The site on phage FluMu protein gp41 from Burkholderiales poses a mixed chemical problem. Its helices expose methionine, leucine and valine among charged and polar groups, so a binder has to cover a greasy surface while accommodating neighbors that would otherwise face water. All structures and binding outcomes described here come from computation, and none has been measured.

Target sequence: MPNFVGKFKKGMKIGKEVHMDYELREMTTEDMLEAEVEAPLSTPMNYKAAVAARQLVRVGSYEGPFTTGMVRKLHPVDFNELTMVGLDEVAKLGEDSSPSVETD

Starting minibinder, 85 residues: SEQERKVRKTRRRAKRAIRFRRRAVRAKDDQQIPLLILELMVDDLEFSVKFLKDSKEARKVRRRVKKLAKEVEELRREYERRRRQ

Here is the predicted structure of the unmutated complex.
Amino acid sequence: MPNFVGKFKKGMKIGKEVHMDYELREMTTEDMLEAEVEAPLSTPMNYKAAVAARQLVRVGSYEGPFTTGMVRKLHPVDFNELTMVGLDEVAKLGEDSSPSVETD
Amino acid sequence: SEQERKVRKTRRRAKRAIRFRRRAVRAKDDQQIPLLILELMVDDLEFSVKFLKDSKEARKVRRRVKKLAKEVEELRREYERRRRQ
């Protein structure tokens, strides 16, 4: 599956610059398990930050490493969208639907 | 409008999570990972619906998300009960 490319609304500060575009790779079970070691599942926002940090391939021209801290510092709107993109792509896998059949 | 687009996007994602719940229920013995994904999706959806401008459509989406959140909580409790057996 190709990486997802998206845009932040407020952006991620890296050094002195704020970058607006990002690229995520597909979430893996390893990402989820490694995130669990870093952050308890009882703290779901910290957990989501840890998973997203592992999925980030690039933000602007910066190609890593990404840390949970960098994700935690995002504006809440950007944080929510970033983590939802990753989850939504996993949920799409195995869907047997056609756009013409999809109802509201 | 931008607000109508946000409502439609949130509704689409809520419907996907509702369909995904069915897969999580069917997973039984392998339910741990699907359930976790579902819980995280619900958490993101609950955040998203807080920021929708009030409308008839937004209220419908909020109700769907609230119902889903309750169903996911029940699924978690059932899963934990089975593990202790």
């Amino acid at each position: 599956m190709p990486n997802f490319v998206g845009k932040f609304k407020k952006g991620m500060k890296i050094g002195k610059e704020v970058h607006m575009d990002y690229e995520l790779r597909e979430m893996t079970t390893e990402d989820m398990l490694e995130a669990e070691v870093e952050a308890p599942l009882s703290t779901p926002m910290n957990y989501k930050a840890a998973v997203a940090a592992r999925q980030l391939v690039r933000v602007g021209s910066y190609e890593g490493p990404f840390t949970t801290g960098m994700v935690r510092k995002l504006h809440p709107v950007d944080f929510n969208e970033l983590t939802m993109v990753g989850l939504d792509e996993v949920a799409k896998l195995g869907e047997d639907s056609s756009p013409s059949v999809e109802t509201d | 409008s931008e607000q109508e687009r946000k409502v439609r996007k949130t509704r689409r994602r809520a419907k996907r999570a509702i369909r995904f719940r069915r897969r999580a229920v069917r997973a039984k013995d392998d339910q741990q990972i699907p359930l976790l994904i579902l819980e995280l999706m619900v958490d993101d959806l609950e955040f998203s619906v807080k920021f929708l401008k009030d409308s008839k459509e937004a209220r419908k989406v909020r109700r769907r998300v609230k119902k889903l959140a309750k169903e996911v909580e029940e699924l978690r409790r059932e899963y934990e009960r089975r593990r202790r057996q």

The binder's second helix lies along the nonpolar surface, while its first presents lysines and arginines to the target's acidic residues. Each mutant is built on, and compared with, the best design so far, called the template.

## Mutant 1: L36I and L40M

Together, L36I and L40M are predicted to be very harmful. In the template, binder L36 rests against target L41 and Y47, and binder L40 sits among target P44, Y47, K48 and L87. The mutant cannot be placed reliably on the target. Both replacements on helix 2 remain hydrophobic, which suggests that shape matters at one or both positions.

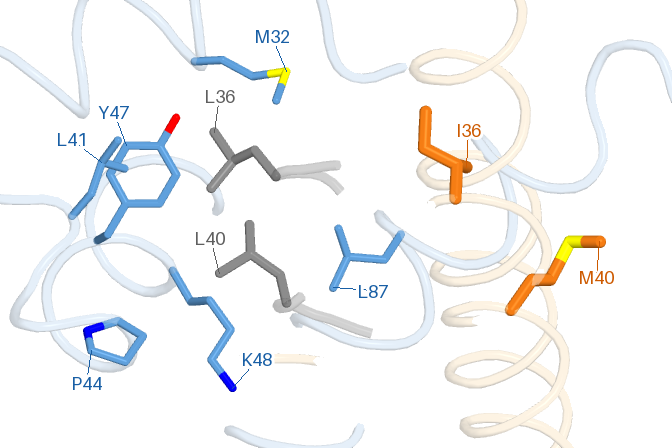
L36I and L40M are overlaid on the template pose near target L41, P44, Y47 and L87, with old side chains gray, new ones orange and target residues blue. Here and below, any dashes link polar atoms that lie close in one sampled model; the discussion ignores those that don't recur across predictions.

## Mutant 2: R11Y, R19K and M41G

The mutant carrying R11Y, R19K and M41G ranks far worse. Binder R11 and R19 originally pair with target D104 and E95, while binder M41 covers target L87 and A91. No dependable complex emerges. Glycine removes a packing side chain and may loosen helix 2, though its effect cannot be separated from the other two.

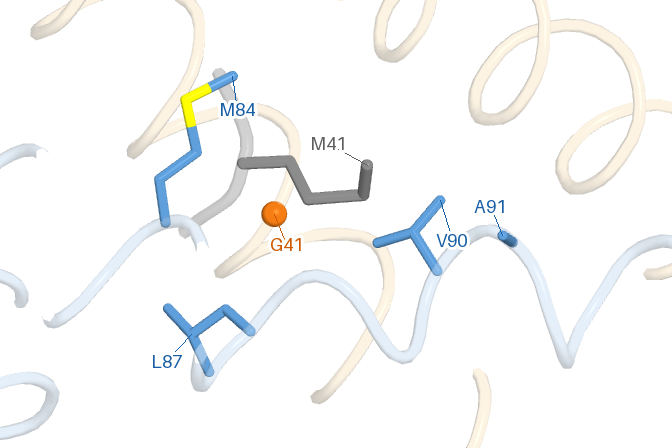
M41G is shown with target M84, L87, V90 and A91.

## Mutant 3: R19Y and L45E

R19Y with L45E is expected to hurt badly. Binder R19 gives up the charge that pairs with target E95, and binder L45, which touches target M84, becomes an acid. Either change could explain why the binding arrangement becomes uncertain.

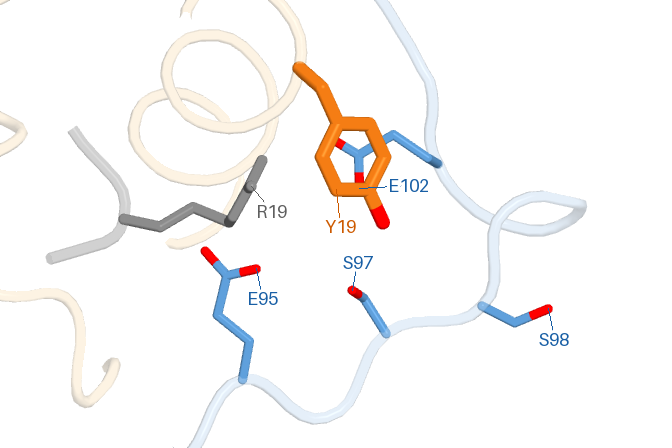
R19Y is overlaid on the template pose near target E95, S97, S98 and E102.

## Mutant 4: D44V

D44V is predicted to be tolerated, ranking about level with the template, and is not kept. Binder D44, on helix 2, forms a salt bridge with target K48 and hydrogen bonds with target T83 and the M84 backbone. Valine only packs against target K48 and M84, and the bridge from binder R11 to target D104 also disappears. The aspartate's polar bonds may barely repay the cost of partly burying its charge.

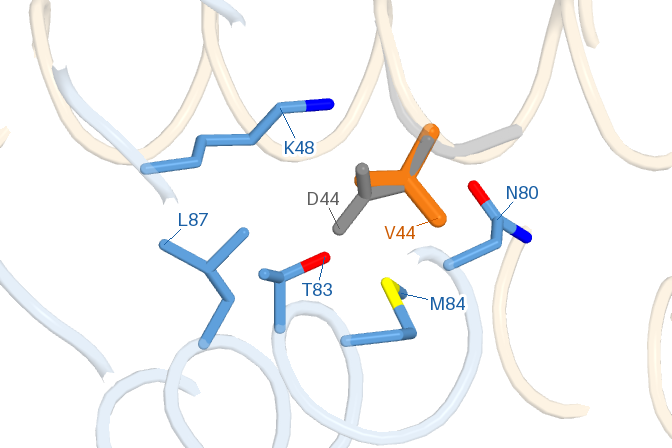
D44V is shown with target K48, N80, T83 and M84.

## Mutant 5: D44N

D44N is computed to be highly favorable and enters the template. Binder N44 replaces the salt bridge to target K48 with a hydrogen bond, keeps the bond to target T83, and adds bonds to the side chain and backbone of target N80. Elsewhere, binder M41 gains contact with target M84, while binder K15 loses its bridge to target D104. An amide can both donate and accept hydrogen bonds without burying a charge, which probably suits this partly greasy pocket.

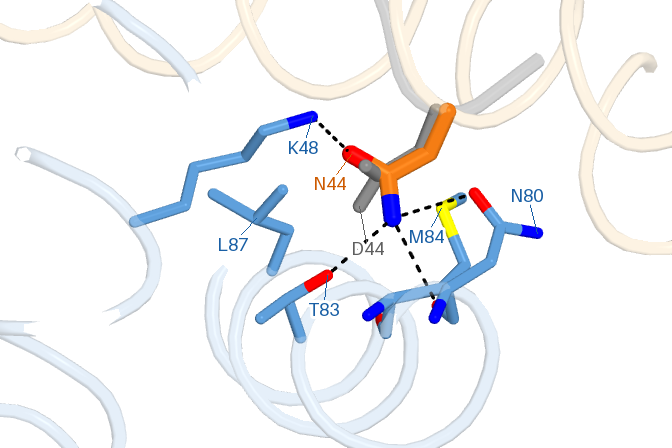
D44N appears among target K48, N80, T83 and M84.

## Mutant 6: R8M

R8M is predicted to be severely damaging. Binder R8, on helix 1, has no persistent target partner, yet the mutant lacks a trustworthy bound position. The contacts do not explain this result.

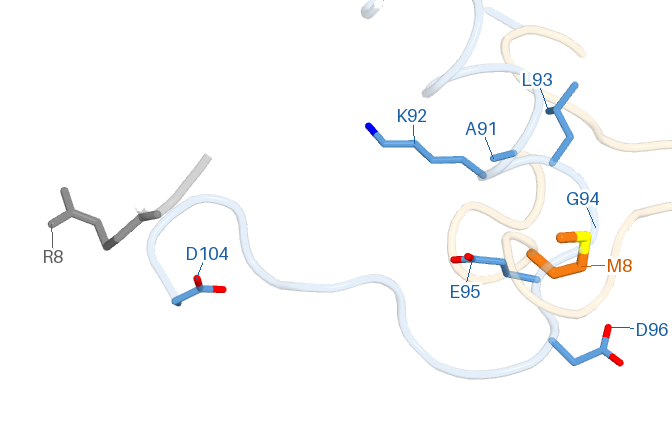
R8M is overlaid on the template pose, with target A91 through D96 and D104.

## Mutant 7: N44H

With N44H, the design ranks far worse. Binder N44 bonds to target K48, N80 and T83, whereas the histidine version cannot be positioned with confidence. The larger, rigid ring is also polar, but probably cannot reproduce the amide's geometry.

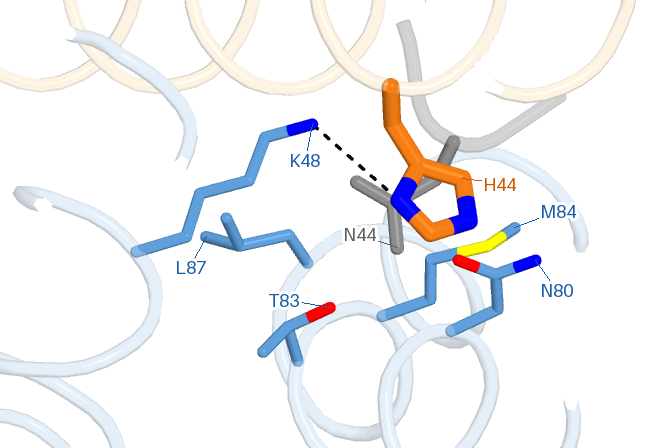
N44H is shown beside target K48, N80, T83 and M84.

## Mutant 8: F20Y and L45A

Combining F20Y and L45A is computed to be strongly unfavorable. On helix 1, binder Y20 touches target A91 just as phenylalanine does. Binder A45, however, no longer reaches target M84, and binder N44 loses a hydrogen bond to target N80. Lost leucine packing is a plausible cause, although the tyrosine may contribute.

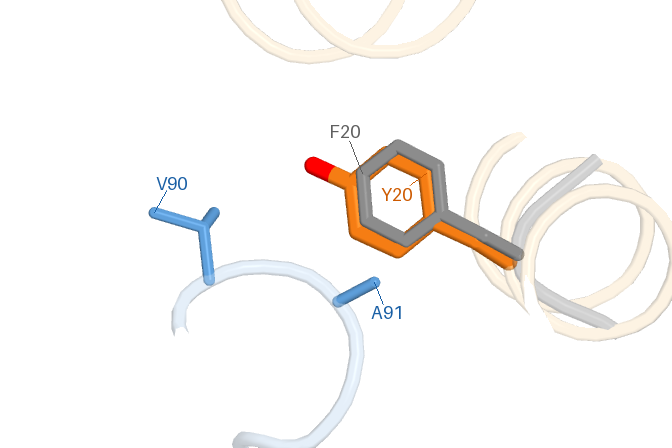
F20Y is shown with target V90 and A91.

## Mutant 9: K9H and F20V

K9H plus F20V is expected to hurt greatly. In the template, binder K9 pairs with target E81 and binder F20 leans on target A91. The mutant has no reliable placement, perhaps because histidine is mostly uncharged and valine has less reach, weakening two attachments of helix 1.

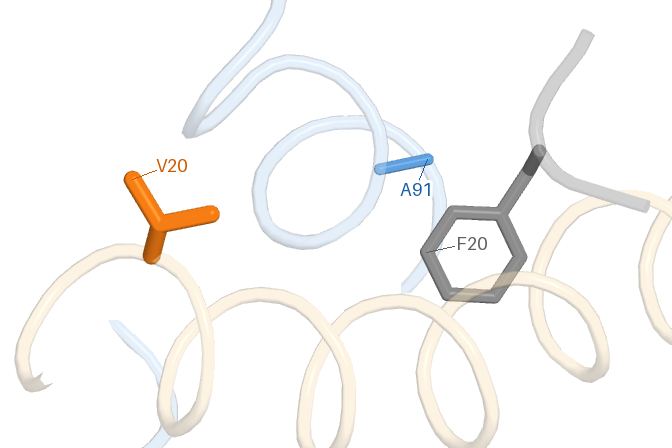
F20V is overlaid on the template pose beside target A91.

## Mutant 10: R8V and F20Y

The pair R8V and F20Y ranks far worse. Of the two original residues, only binder F20 steadily touches the target, at A91, and the mutant's contacts are too uncertain to read. Both positions feature in earlier unfavorable mutants, so neither mutation can be singled out.

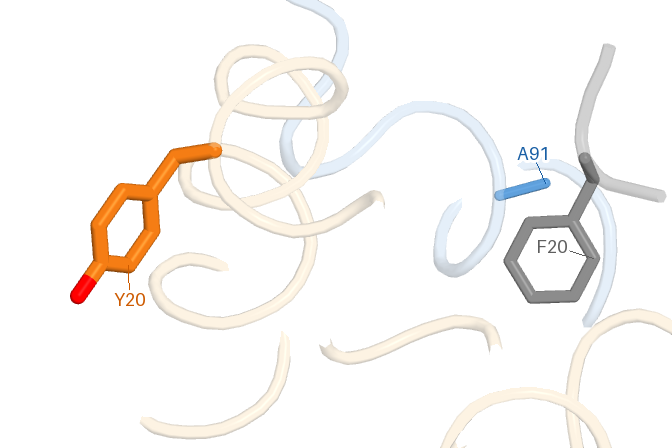
F20Y is overlaid on the template pose next to target A91.

## Mutant 11: R11Y and R12H

R11Y and R12H are jointly predicted to be very harmful. Neither helix 1 position holds a lasting target contact in the template or the mutant, but the binder shifts. Binder K9 and R13 lose their bridges to target E81, and R13 leaves target M84 for target K92. The replaced arginines may help indirectly, through overall charge or helix stability.

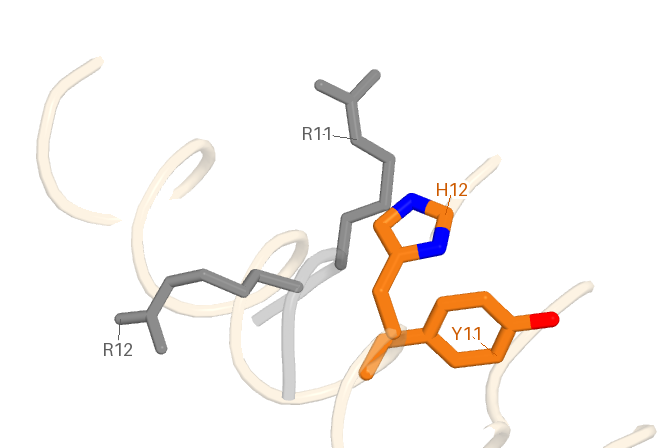
R11Y and R12H are shown with the old binder overlaid on the new pose and no target residue close enough to draw.

## Mutant 12: K6E and A24I

K6E with A24I is predicted to be helpful, and both helix 1 mutations join the template. Binder K6 has no regular partner, whereas E6 forms a salt bridge with target K9. Binder position 24 makes no steady target contact in either form. The new charge pair is the visible explanation, but an internal effect of isoleucine remains possible.

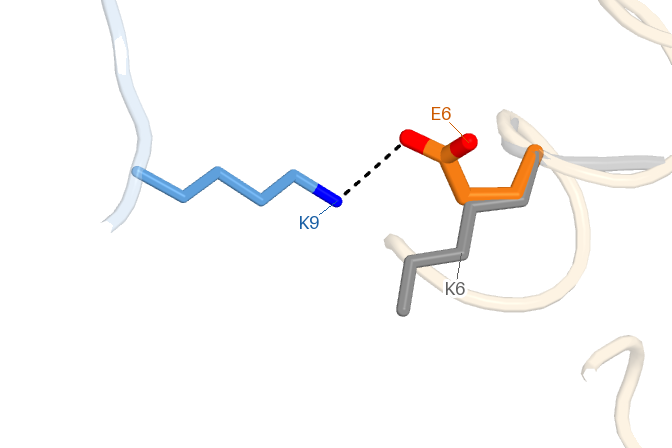
K6E is shown with target K9.

## Mutant 13: N44Y

N44Y is computed to be highly unfavorable. Tyrosine still lies against target N80 and M84 but makes none of the asparagine's hydrogen bonds. Binder L45 also loses target M84, although binder R13 gains a bridge to target D88. As with histidine, the ring seems too bulky for this pocket.

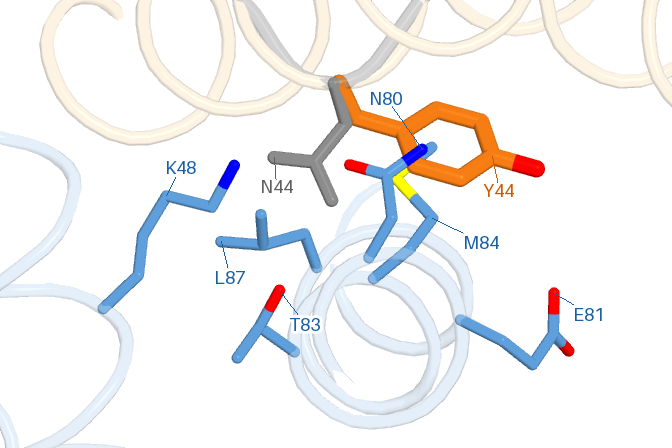
N44Y appears among target K48, N80, T83 and M84.

## Mutant 14: I37T and L45W

Introducing I37T and L45W is predicted to be very damaging. Binder I37, on helix 2, touches target M32 and V90, while threonine keeps V90 and trades M32 for target L87. Binder W45 retains the leucine's contact with target M84, and binder R13 gains a bridge to target D88. A hydroxyl in a greasy patch, an oversized tryptophan, or both may be responsible.

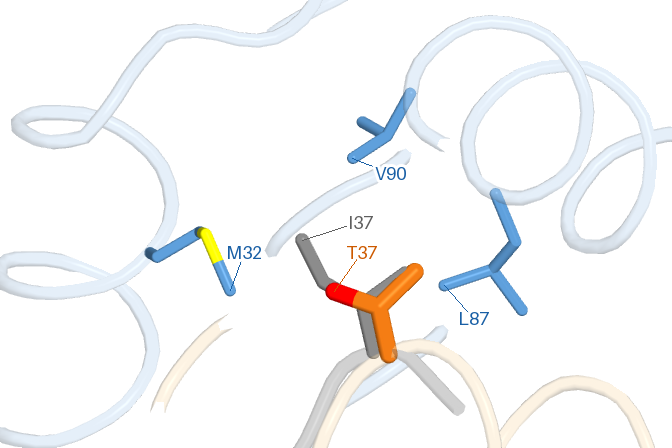
I37T is shown with target M32, L87 and V90.

## Mutant 15: R13Y, I33L and N44T

The combination of R13Y, I33L and N44T ranks far worse. Binder Y13 lies against target M84 and D88 but forfeits the bridge to target E81. Binder L33 loses the isoleucine's contact with target M32, and binder M41 loses target M84. Binder T44 bonds to target K48 and, through its own backbone, to target N80, but misses target T83. The penalty may be spread over these losses.

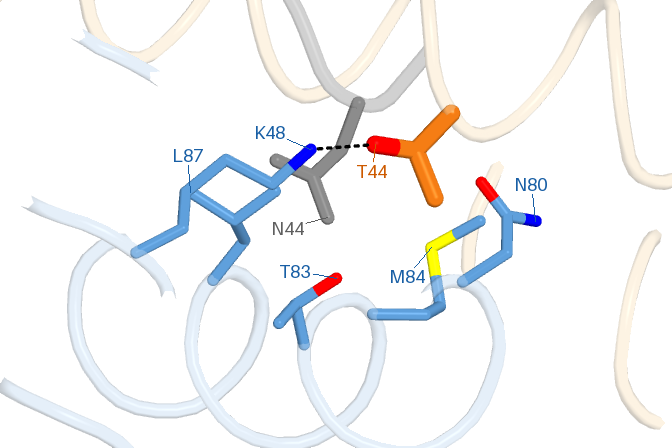
N44T is shown beside target K48, N80, T83 and M84.

## Mutant 16: D29G, F51Q and Y79R

D29G, F51Q and Y79R together are predicted to be advantageous and are carried forward. They lie in a loop, helix 2 and helix 3, respectively, and none of the original residues steadily contacts the target. Afterward, binder Q51 just grazes target V77, and binder R13 gains a bridge to target D88. Meanwhile, binder I33 loses target M32, binder D43 loses its bridge to target K48, and binder N44 loses one bond to target N80. These contacts do not clearly account for the gain.

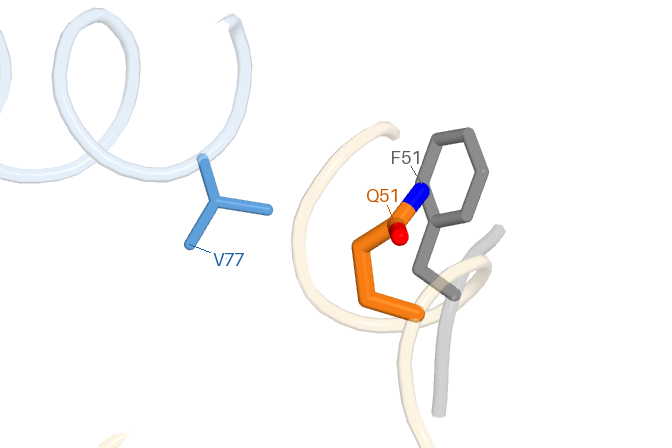
F51Q is shown with target V77.

## The resulting design

The best design overall is mutant 16, which carries K6E, A24I, D29G, D44N, F51Q and Y79R. It ranks far better than the start and has a confidently predicted interface.

Final sequence: SEQEREVRKTRRRAKRAIRFRRRIVRAKGDQQIPLLILELMVDNLEFSVKQLKDSKEARKVRRRVKKLAKEVEELRRERERRRRQ

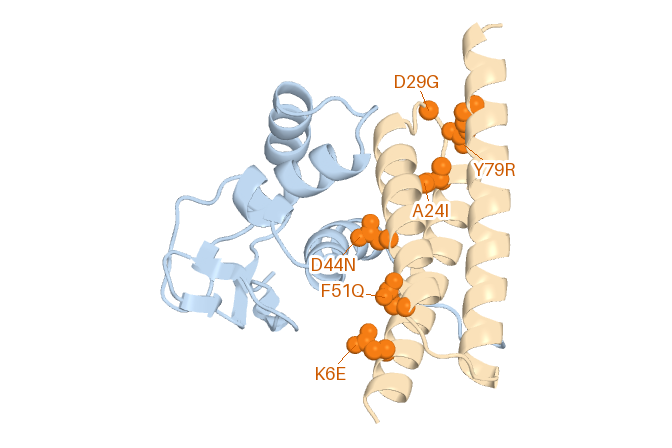
The final complex shows the target in pale blue and the binder in pale orange, with side chains that differ from the start as orange spheres.

The predictions favor a hydrophobic face on helix 2 with a compact, neutral amide at position 44, bonding to target K48, N80 and T83. Asparagine there is the only improvement isolated by a single mutation, and aspartate, valine, histidine and tyrosine all fare less well. Around it, binder L36, I37, L40, M41 and L45 cover the target surface formed by M32, Y47, M84, L87 and V90. Mutants that reshape this face or make it more polar rank poorly, although each carries several mutations. Binder F47 and S48 also contact target N80 but are untested.

On helix 1, the predictions favor F20 against target A91 and complementary charges. Basic binder residues 9, 13, 16 and 19 face target E81, D88 and E95, and acidic binder residues 2 and 6 face target K9. They also argue against treating the arginines at 8, 11 and 12 as free to replace, since mutations there are computed to be costly even without a direct contact to lose.